User: The target is ADP-ribose 1''-phosphate phosphatase from Scheffersomyces stipitis.

Target sequence: MIRYIKGDLLGHLPPSKSSVAVFAHACNCQGVWGGGIAAVLRVKFPSTYPLYSGHCQEKGCDPHRLLGTSVVVPSQASDPGNIAGYPPKYIACLFTSDFAQTQEEIVAYTDSAIEALVDQLKELQKTTAIETGQSGKIVVNMPKINAGIFAVPWEKTEAVLKKYDVEFNVYVI

Starting nanobody, numbered sequentially: QLQLVESGGGLVQAGGSLRLSCTASGSTIGMGWFRQGPGKEREFVAVIYVLNGRTYYVDSVKGRFTISRDNAKNTLYLQMNSLKSEDTAVYYCAASGTDDLSARYWGKGTRVTVSS

Computed backbone of the complex, before any changes:
């Protein structure tokens, strides 16, 4: 199920204060959050950036190995993007493109990255109260990823998301 | 909006060299080159990642092509050496936005013809 929510992703609050929110976004493999939502996440969840960047810059490893994968990094209670009374959020980094990829390749990598994310969240759910929706399914909160002028048409990314047994909150302005 | 203007294309004999230039108006975290040969799909050639300076090339041009950027002039270069007939293509300068590295801004292209 996909819900479109008008508003700012960073204002998302789970219905329960005991629930851990997951914020997902598309990331480059070079370890740089330079602009857009990525720069906002860097400012709001600064503890997560070294984890993402370190994952990308692992010695002896080609950064492009990350395409089609995801990493879920915890934030800290002291991060300014976390709200008192709620558990620290997790940031899910989806590695969907790194410049060279065609639209078709980006869609395929998005599919693989979401599959990997879902698997990781199901495992994390065994020990962490991940936000669940009305159906009891895991909730992933995200912007419209891969979108923009001459980017991937959103319908192709939407078709990928519909395959998975999770709920997506897609924040739109 | 980011605008890209390429130059430097032309006719060259096999084994020869050309240098392509691209000026950009605006901020980006990745700049690079794609090319489209006759009857072919557009393909990746090279990228330079702005913030860390790393470069990446398609295998067919490694050792022959060098991508570089003059930060002061906001100008991207592609030095093409040891040119082959299969390098004949329209070369497009491309740039990402600032949020991810998907190539989303494109120049009009500059034609390179390599004669045998």

Model: All structures and outcomes here are computed predictions, not experimental measurements.

User: What does changing the binder's threonine 98 to asparagine do?

Model: Predicted binding is about the same, so the starting design remains the running best. Thr98 makes a backbone hydrogen bond with target Gly35, whereas Asn98 only grazes that loop. Binder Asp99 gains backbone bonds to target Gly35 and Gly36, perhaps compensating.

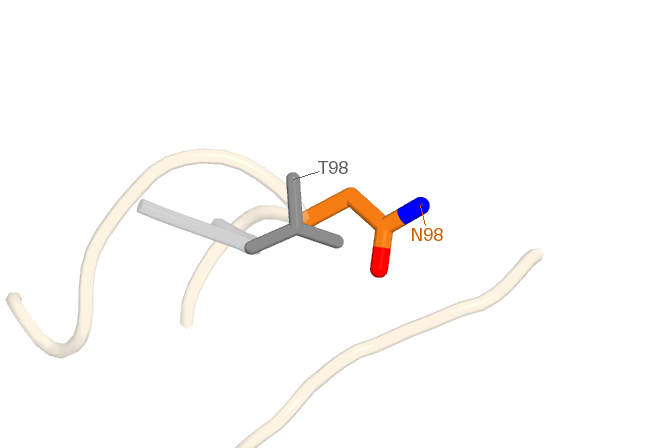
Threonine 98 to asparagine, with the old binder overlaid on the new pose: old side chain gray, new orange, and no target residue (otherwise blue) close enough to draw. The close-ups each come from a single predicted structure, whose polar contacts are dashed; the discussion ignores those that don't recur across predictions.

User: And isoleucine 29 to valine, tyrosine 49 to tryptophan and serine 102 to isoleucine?

Model: This comes out ahead in the prediction and becomes the running best. Ile102 packs against target Ile106, Asn146 and Ala151, where serine made little contact. Trp49 trades hydrogen bonds with target His64 and Asp98 for one with Gln30, while Val29 has no steady contact. The added packing may help, but this step isolates no edit.

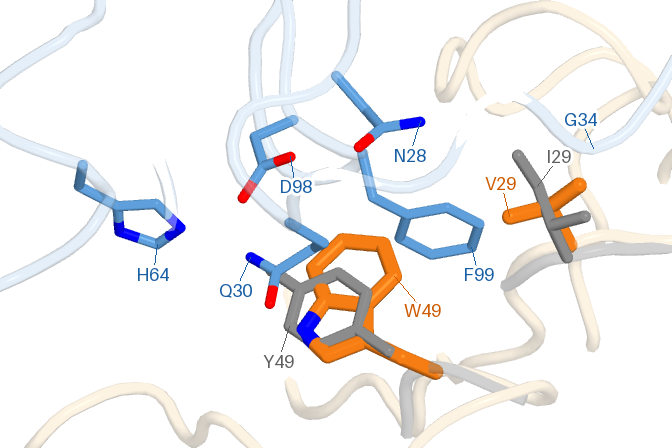
Tyrosine 49 to tryptophan and isoleucine 29 to valine, with target Gln30, His64, Asp98 and Phe99.

User: What about tryptophan 49 to serine, leucine 51 to phenylalanine and serine 96 to tyrosine?

Model: Predicted binding is far weaker, and the edits are dropped. The original residues touch target Gln30, Val32, Asp98 and Phe99, but the variant cannot be placed reliably. Removing one large ring while adding two elsewhere may spoil the fit.

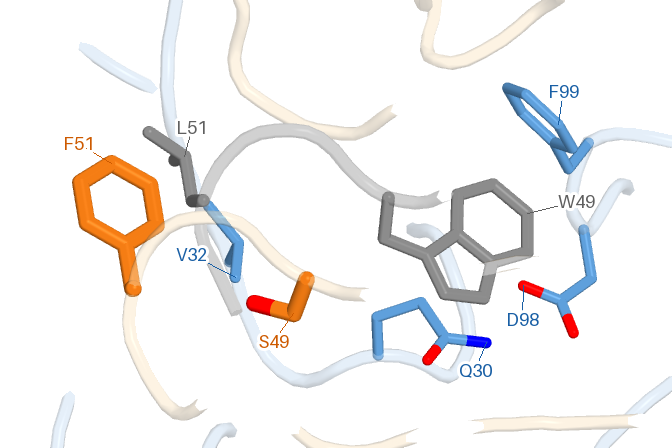
Tryptophan 49 to serine and leucine 51 to phenylalanine, with target Gln30, Val32, Asp98 and Phe99.

User: Asparagine 52 to leucine, tyrosine 56 to tryptophan and leucine 101 to tyrosine?

Model: These score far below the running best, with no dependable pose. Binder Tyr56 rests against target His64, and binder Leu101 against target Asn28 and Asp98. Larger rings might crowd those sites.

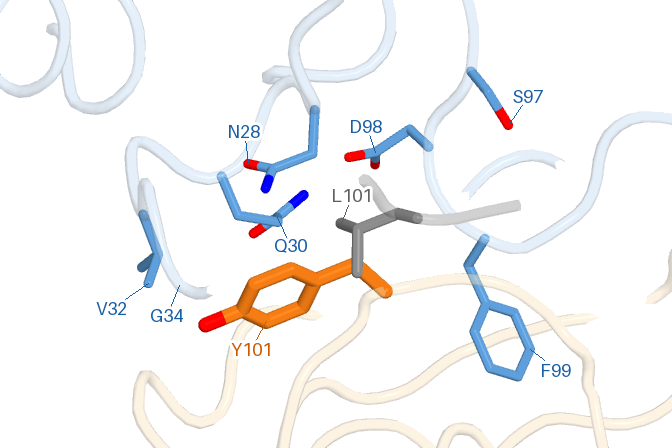
Leucine 101 to tyrosine, with target Asn28, Asp98 and Phe99.

User: How do leucine 51 to tyrosine, arginine 54 to phenylalanine and alanine 103 to leucine fare?

Model: They underperform badly in silico and are discarded. The original residues meet target Val32, Pro63 and Phe99, respectively. Without a trustworthy new pose, the contacts cannot show which edit hurts.

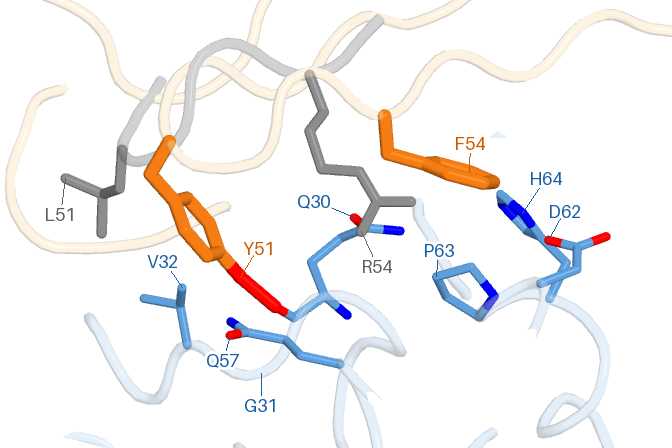
Arginine 54 to phenylalanine and leucine 51 to tyrosine, with target Gln30, Val32 and Pro63.

User: What about tryptophan 49 to tyrosine alone?

Model: Predicted binding is stronger, making this the running best. Tyr49 regains hydrogen bonds to target His64 and Asp98, including the Asp98 backbone, so its hydroxyl appears to suit this polar patch. The earlier gain therefore probably comes from binder Val29, Ile102 or both.

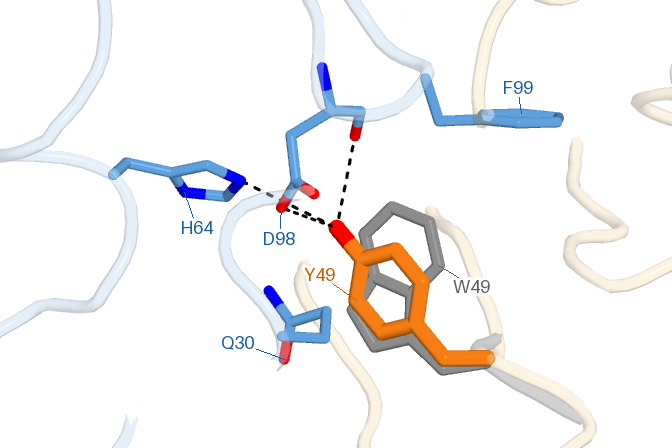
Tryptophan 49 to tyrosine, with target Gln30, His64, Asp98 and Phe99.

User: Arginine 54 to asparagine, serine 96 to leucine and alanine 103 to arginine?

Model: This falls far behind the running best in the prediction. The small Ser96 and Ala103 both touch target Phe99. After the edits the pose shifts: Leu96 meets target Asp98, Arg103 meets target Ile149, and position 54 stays peripheral. Bulk beside the phenyl ring plausibly displaces the binder.

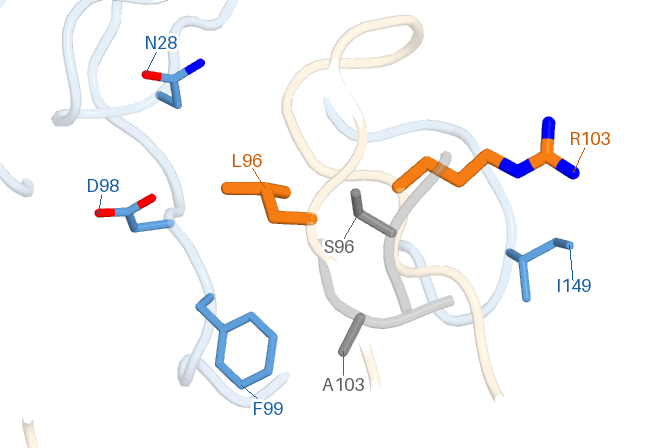
Serine 96 to leucine and alanine 103 to arginine, with target Asp98, Phe99 and Ile149.

User: And valine 47 to aspartate, alanine 94 to leucine and alanine 95 to methionine?

Model: By the model, this is much less likely to bind than the running best, and no convincing pose emerges. Val47 packs against target Phe99, which both alanines skim. A charge beside that ring could be costly, as could the added bulk.

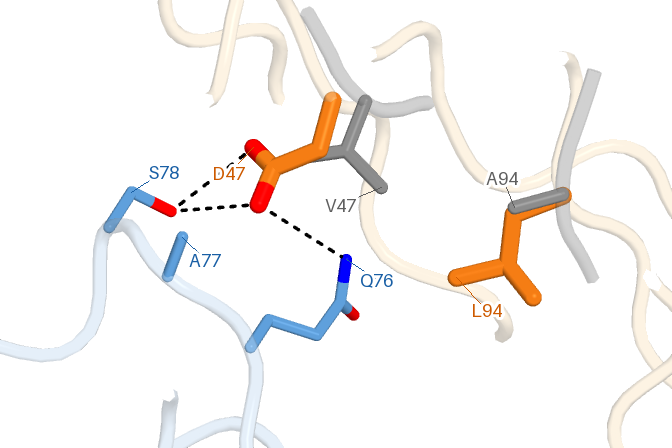
Valine 47 to aspartate and alanine 94 to leucine, with the old binder overlaid on the new pose near target Gln76, Ala77 and Ser78.

User: What does isoleucine 102 to lysine do?

Model: It scores level with the running best, so isoleucine stays. The pose shifts, and packing against target Ile106, Asn146 and Ala151 gives way to contact with target Phe150 and a hydrogen bond to the target's Gln101 backbone. The exchanges may cancel out.

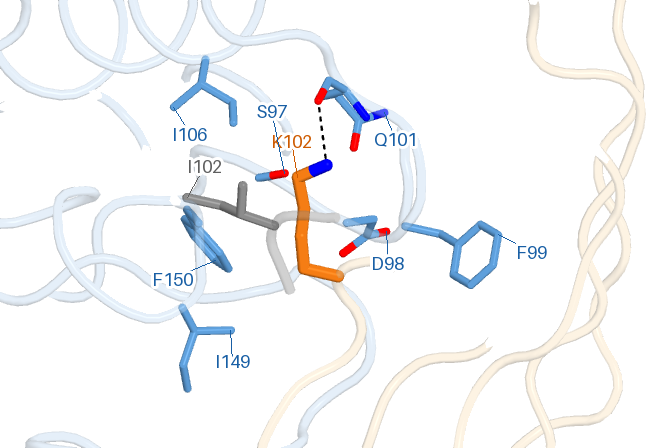
Isoleucine 102 to lysine, with target Gln101, Ile106 and Phe150.

User: Glycine 97 to glutamate with isoleucine 102 to alanine?

Model: Predicted binding hardly changes, and neither edit is kept. Of isoleucine's partners, Ala102 retains only target Asn146, while Glu97 brushes target Gly35 and Gly36. New backbone bonds from binder Asp99 to target Asn28 may offset the lost packing.

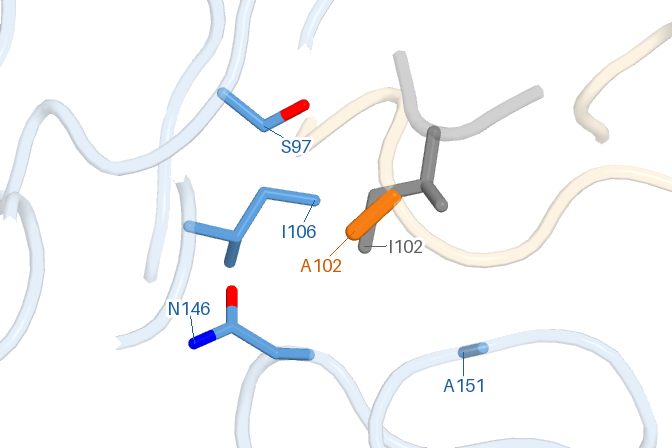
Isoleucine 102 to alanine, with target Ile106, Asn146 and Ala151.

User: How about alanine 103 to proline?

Model: It ties in silico, leaving the running best unchanged. Both residues lie against target Phe99, suggesting that proline's compact ring can fill alanine's role.

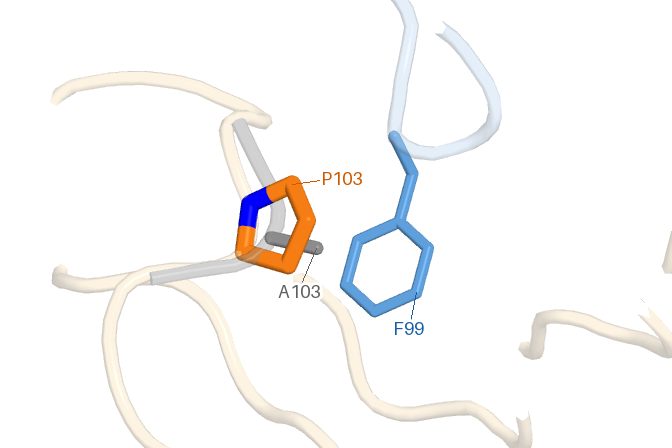
Alanine 103 to proline, with target Phe99.

User: And aspartate 99 to threonine?

Model: Predicted binding is probably weaker, so aspartate stays. Either residue sits against target Gly35 and Gly36, but binder Phe44 and Ser96 lose contact with target Phe99. Any cost may be indirect.

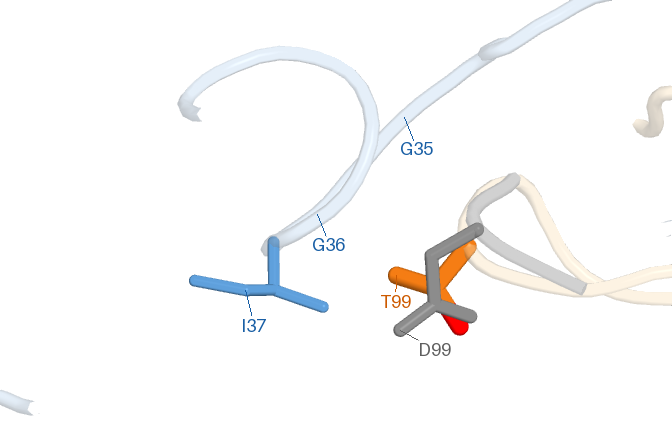
Aspartate 99 to threonine, with target Gly35, Gly36 and Ile37.

User: What happens with glycine 30 to alanine, tyrosine 49 to tryptophan and asparagine 52 to isoleucine?

Model: This step outperforms the running best in silico and replaces it. Ala30 adds a methyl group against target Phe99, and Ile52 packs against target Val32, which asparagine only grazed. Trp49 loses tyrosine's hydrogen bonds but spans target Asn28, Gln30, Asp98 and Phe99. Since tyrosine scored higher in isolation, the nonpolar additions may supply the gain or make tryptophan fit better.

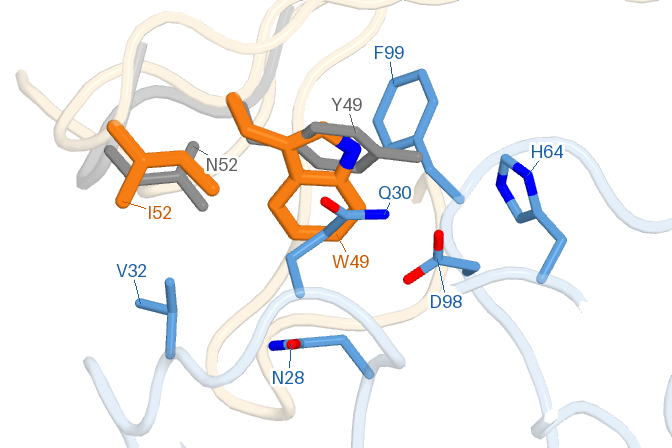
Tyrosine 49 to tryptophan and asparagine 52 to isoleucine, with target Gln30, Val32, Asp98 and Phe99.

User: Arginine 54 to leucine?

Model: The prediction is essentially unchanged, and arginine stays. Leucine cannot make arginine's hydrogen bond to target Gln30, but binder Tyr56 picks up target Asp62 and Pro63. That bond seems replaceable.

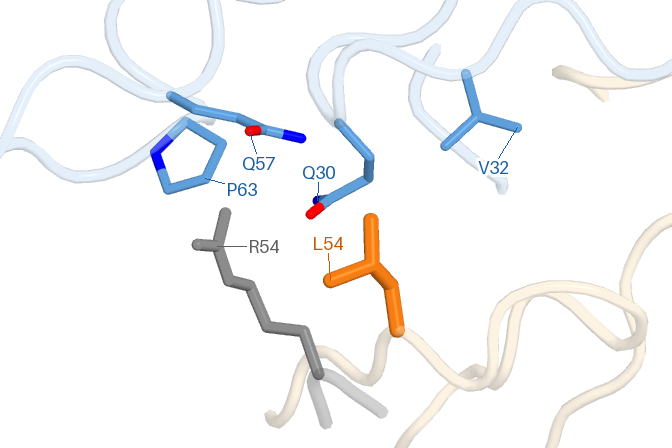
Arginine 54 to leucine, with target Gln30, Val32, Gln57 and Pro63.

User: What about tryptophan 49 to glutamine, arginine 54 to isoleucine and isoleucine 102 to phenylalanine?

Model: The variant scores far below the running best and has no reliable placement. The original residues engage two target patches, around Gln30 and Ile106. Disturbing both at once may be too much.

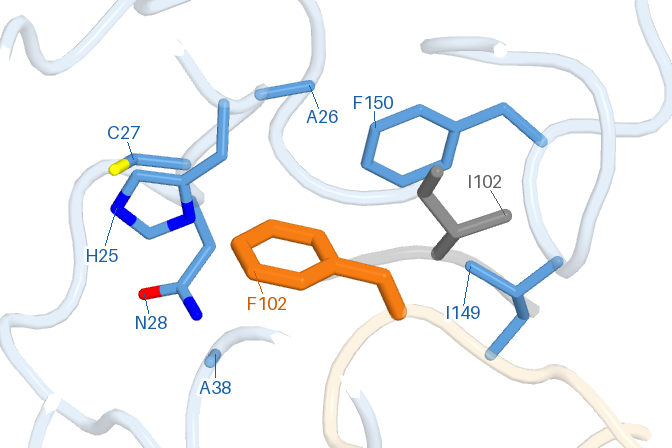
Isoleucine 102 to phenylalanine, with the old binder overlaid on the new pose near target Asn28, Ile149 and Phe150.

User: And alanine 95 to tryptophan?

Model: It probably comes out behind in the prediction and is not kept. Neither residue makes much contact with target Phe99, so local packing explains little. Elsewhere, binder Asp100 loses a hydrogen bond to the target's Gly35 backbone.

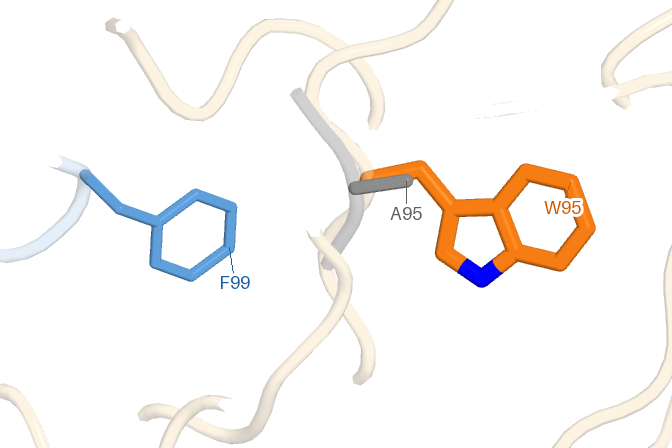
Alanine 95 to tryptophan, with target Phe99.

User: Leucine 101 to glycine with alanine 103 to proline?

Model: This design is more likely to bind, by the model, and becomes the running best. Gly101 gives up leucine's packing against target Ala26, Cys27, Asn28 and Ser97 but keeps the backbone bond with target Phe99. Pro103, like alanine, touches that ring. Binder Asp99 gains backbone bonds to target Asn28, perhaps because removing leucine lets the loop resettle. Proline alone was neutral earlier, which points to glycine or the pairing.

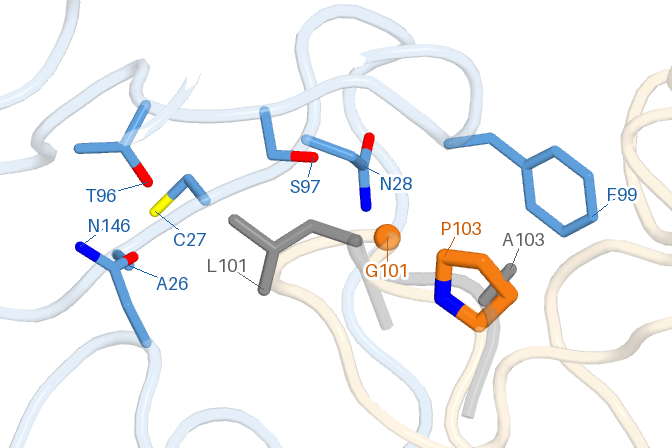
Leucine 101 to glycine and alanine 103 to proline, with target Ala26, Asn28, Ser97 and Phe99.

User: Which design is best overall, and what does this target want?

Model: The best carries Val29, Ala30, Trp49, Ile52, Gly101, Ile102 and Pro103, and its predicted binding is far stronger than the starting design's.

Final sequence: QLQLVESGGGLVQAGGSLRLSCTASGSTVAMGWFRQGPGKEREFVAVIWVLIGRTYYVDSVKGRFTISRDNAKNTLYLQMNSLKSEDTAVYYCAASGTDDGIPRYWGKGTRVTVSS

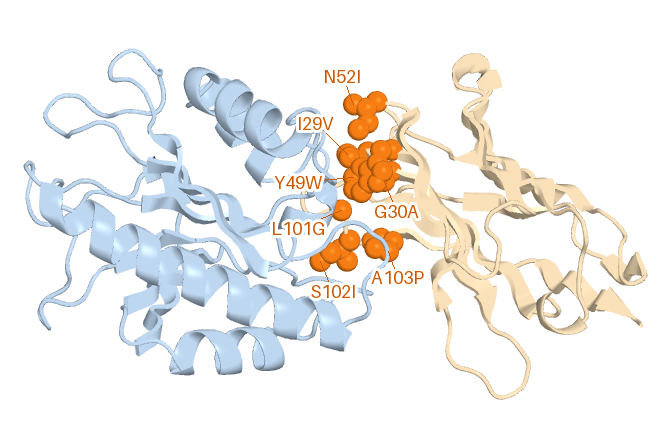
The final complex, with the target pale blue, the binder pale orange and side chains that differ from the start as orange spheres.

The predictions favor a largely nonpolar cradle around target Phe99, built from the binder's aromatic Phe34 and Phe44 and compact Ala30, Val47, Ser96 and Pro103. Near target Gln30 and Asp98, they favor tyrosine or tryptophan at binder position 49, supported by Ile52 and Tyr56.

They also favor backbone pairing: binder Asp99 with target Asn28, beside the glycine-rich loop, and binder Gly101 with target Phe99. Binder Ile102 adds packing, though positions 102 and 54 tolerate some substitution.

They disfavor combinations that put charge or bulk around target Phe99, or that replace the binder's aromatic residue 49 with a smaller polar one. Those warnings come from grouped edits, so each edit's share remains uncertain.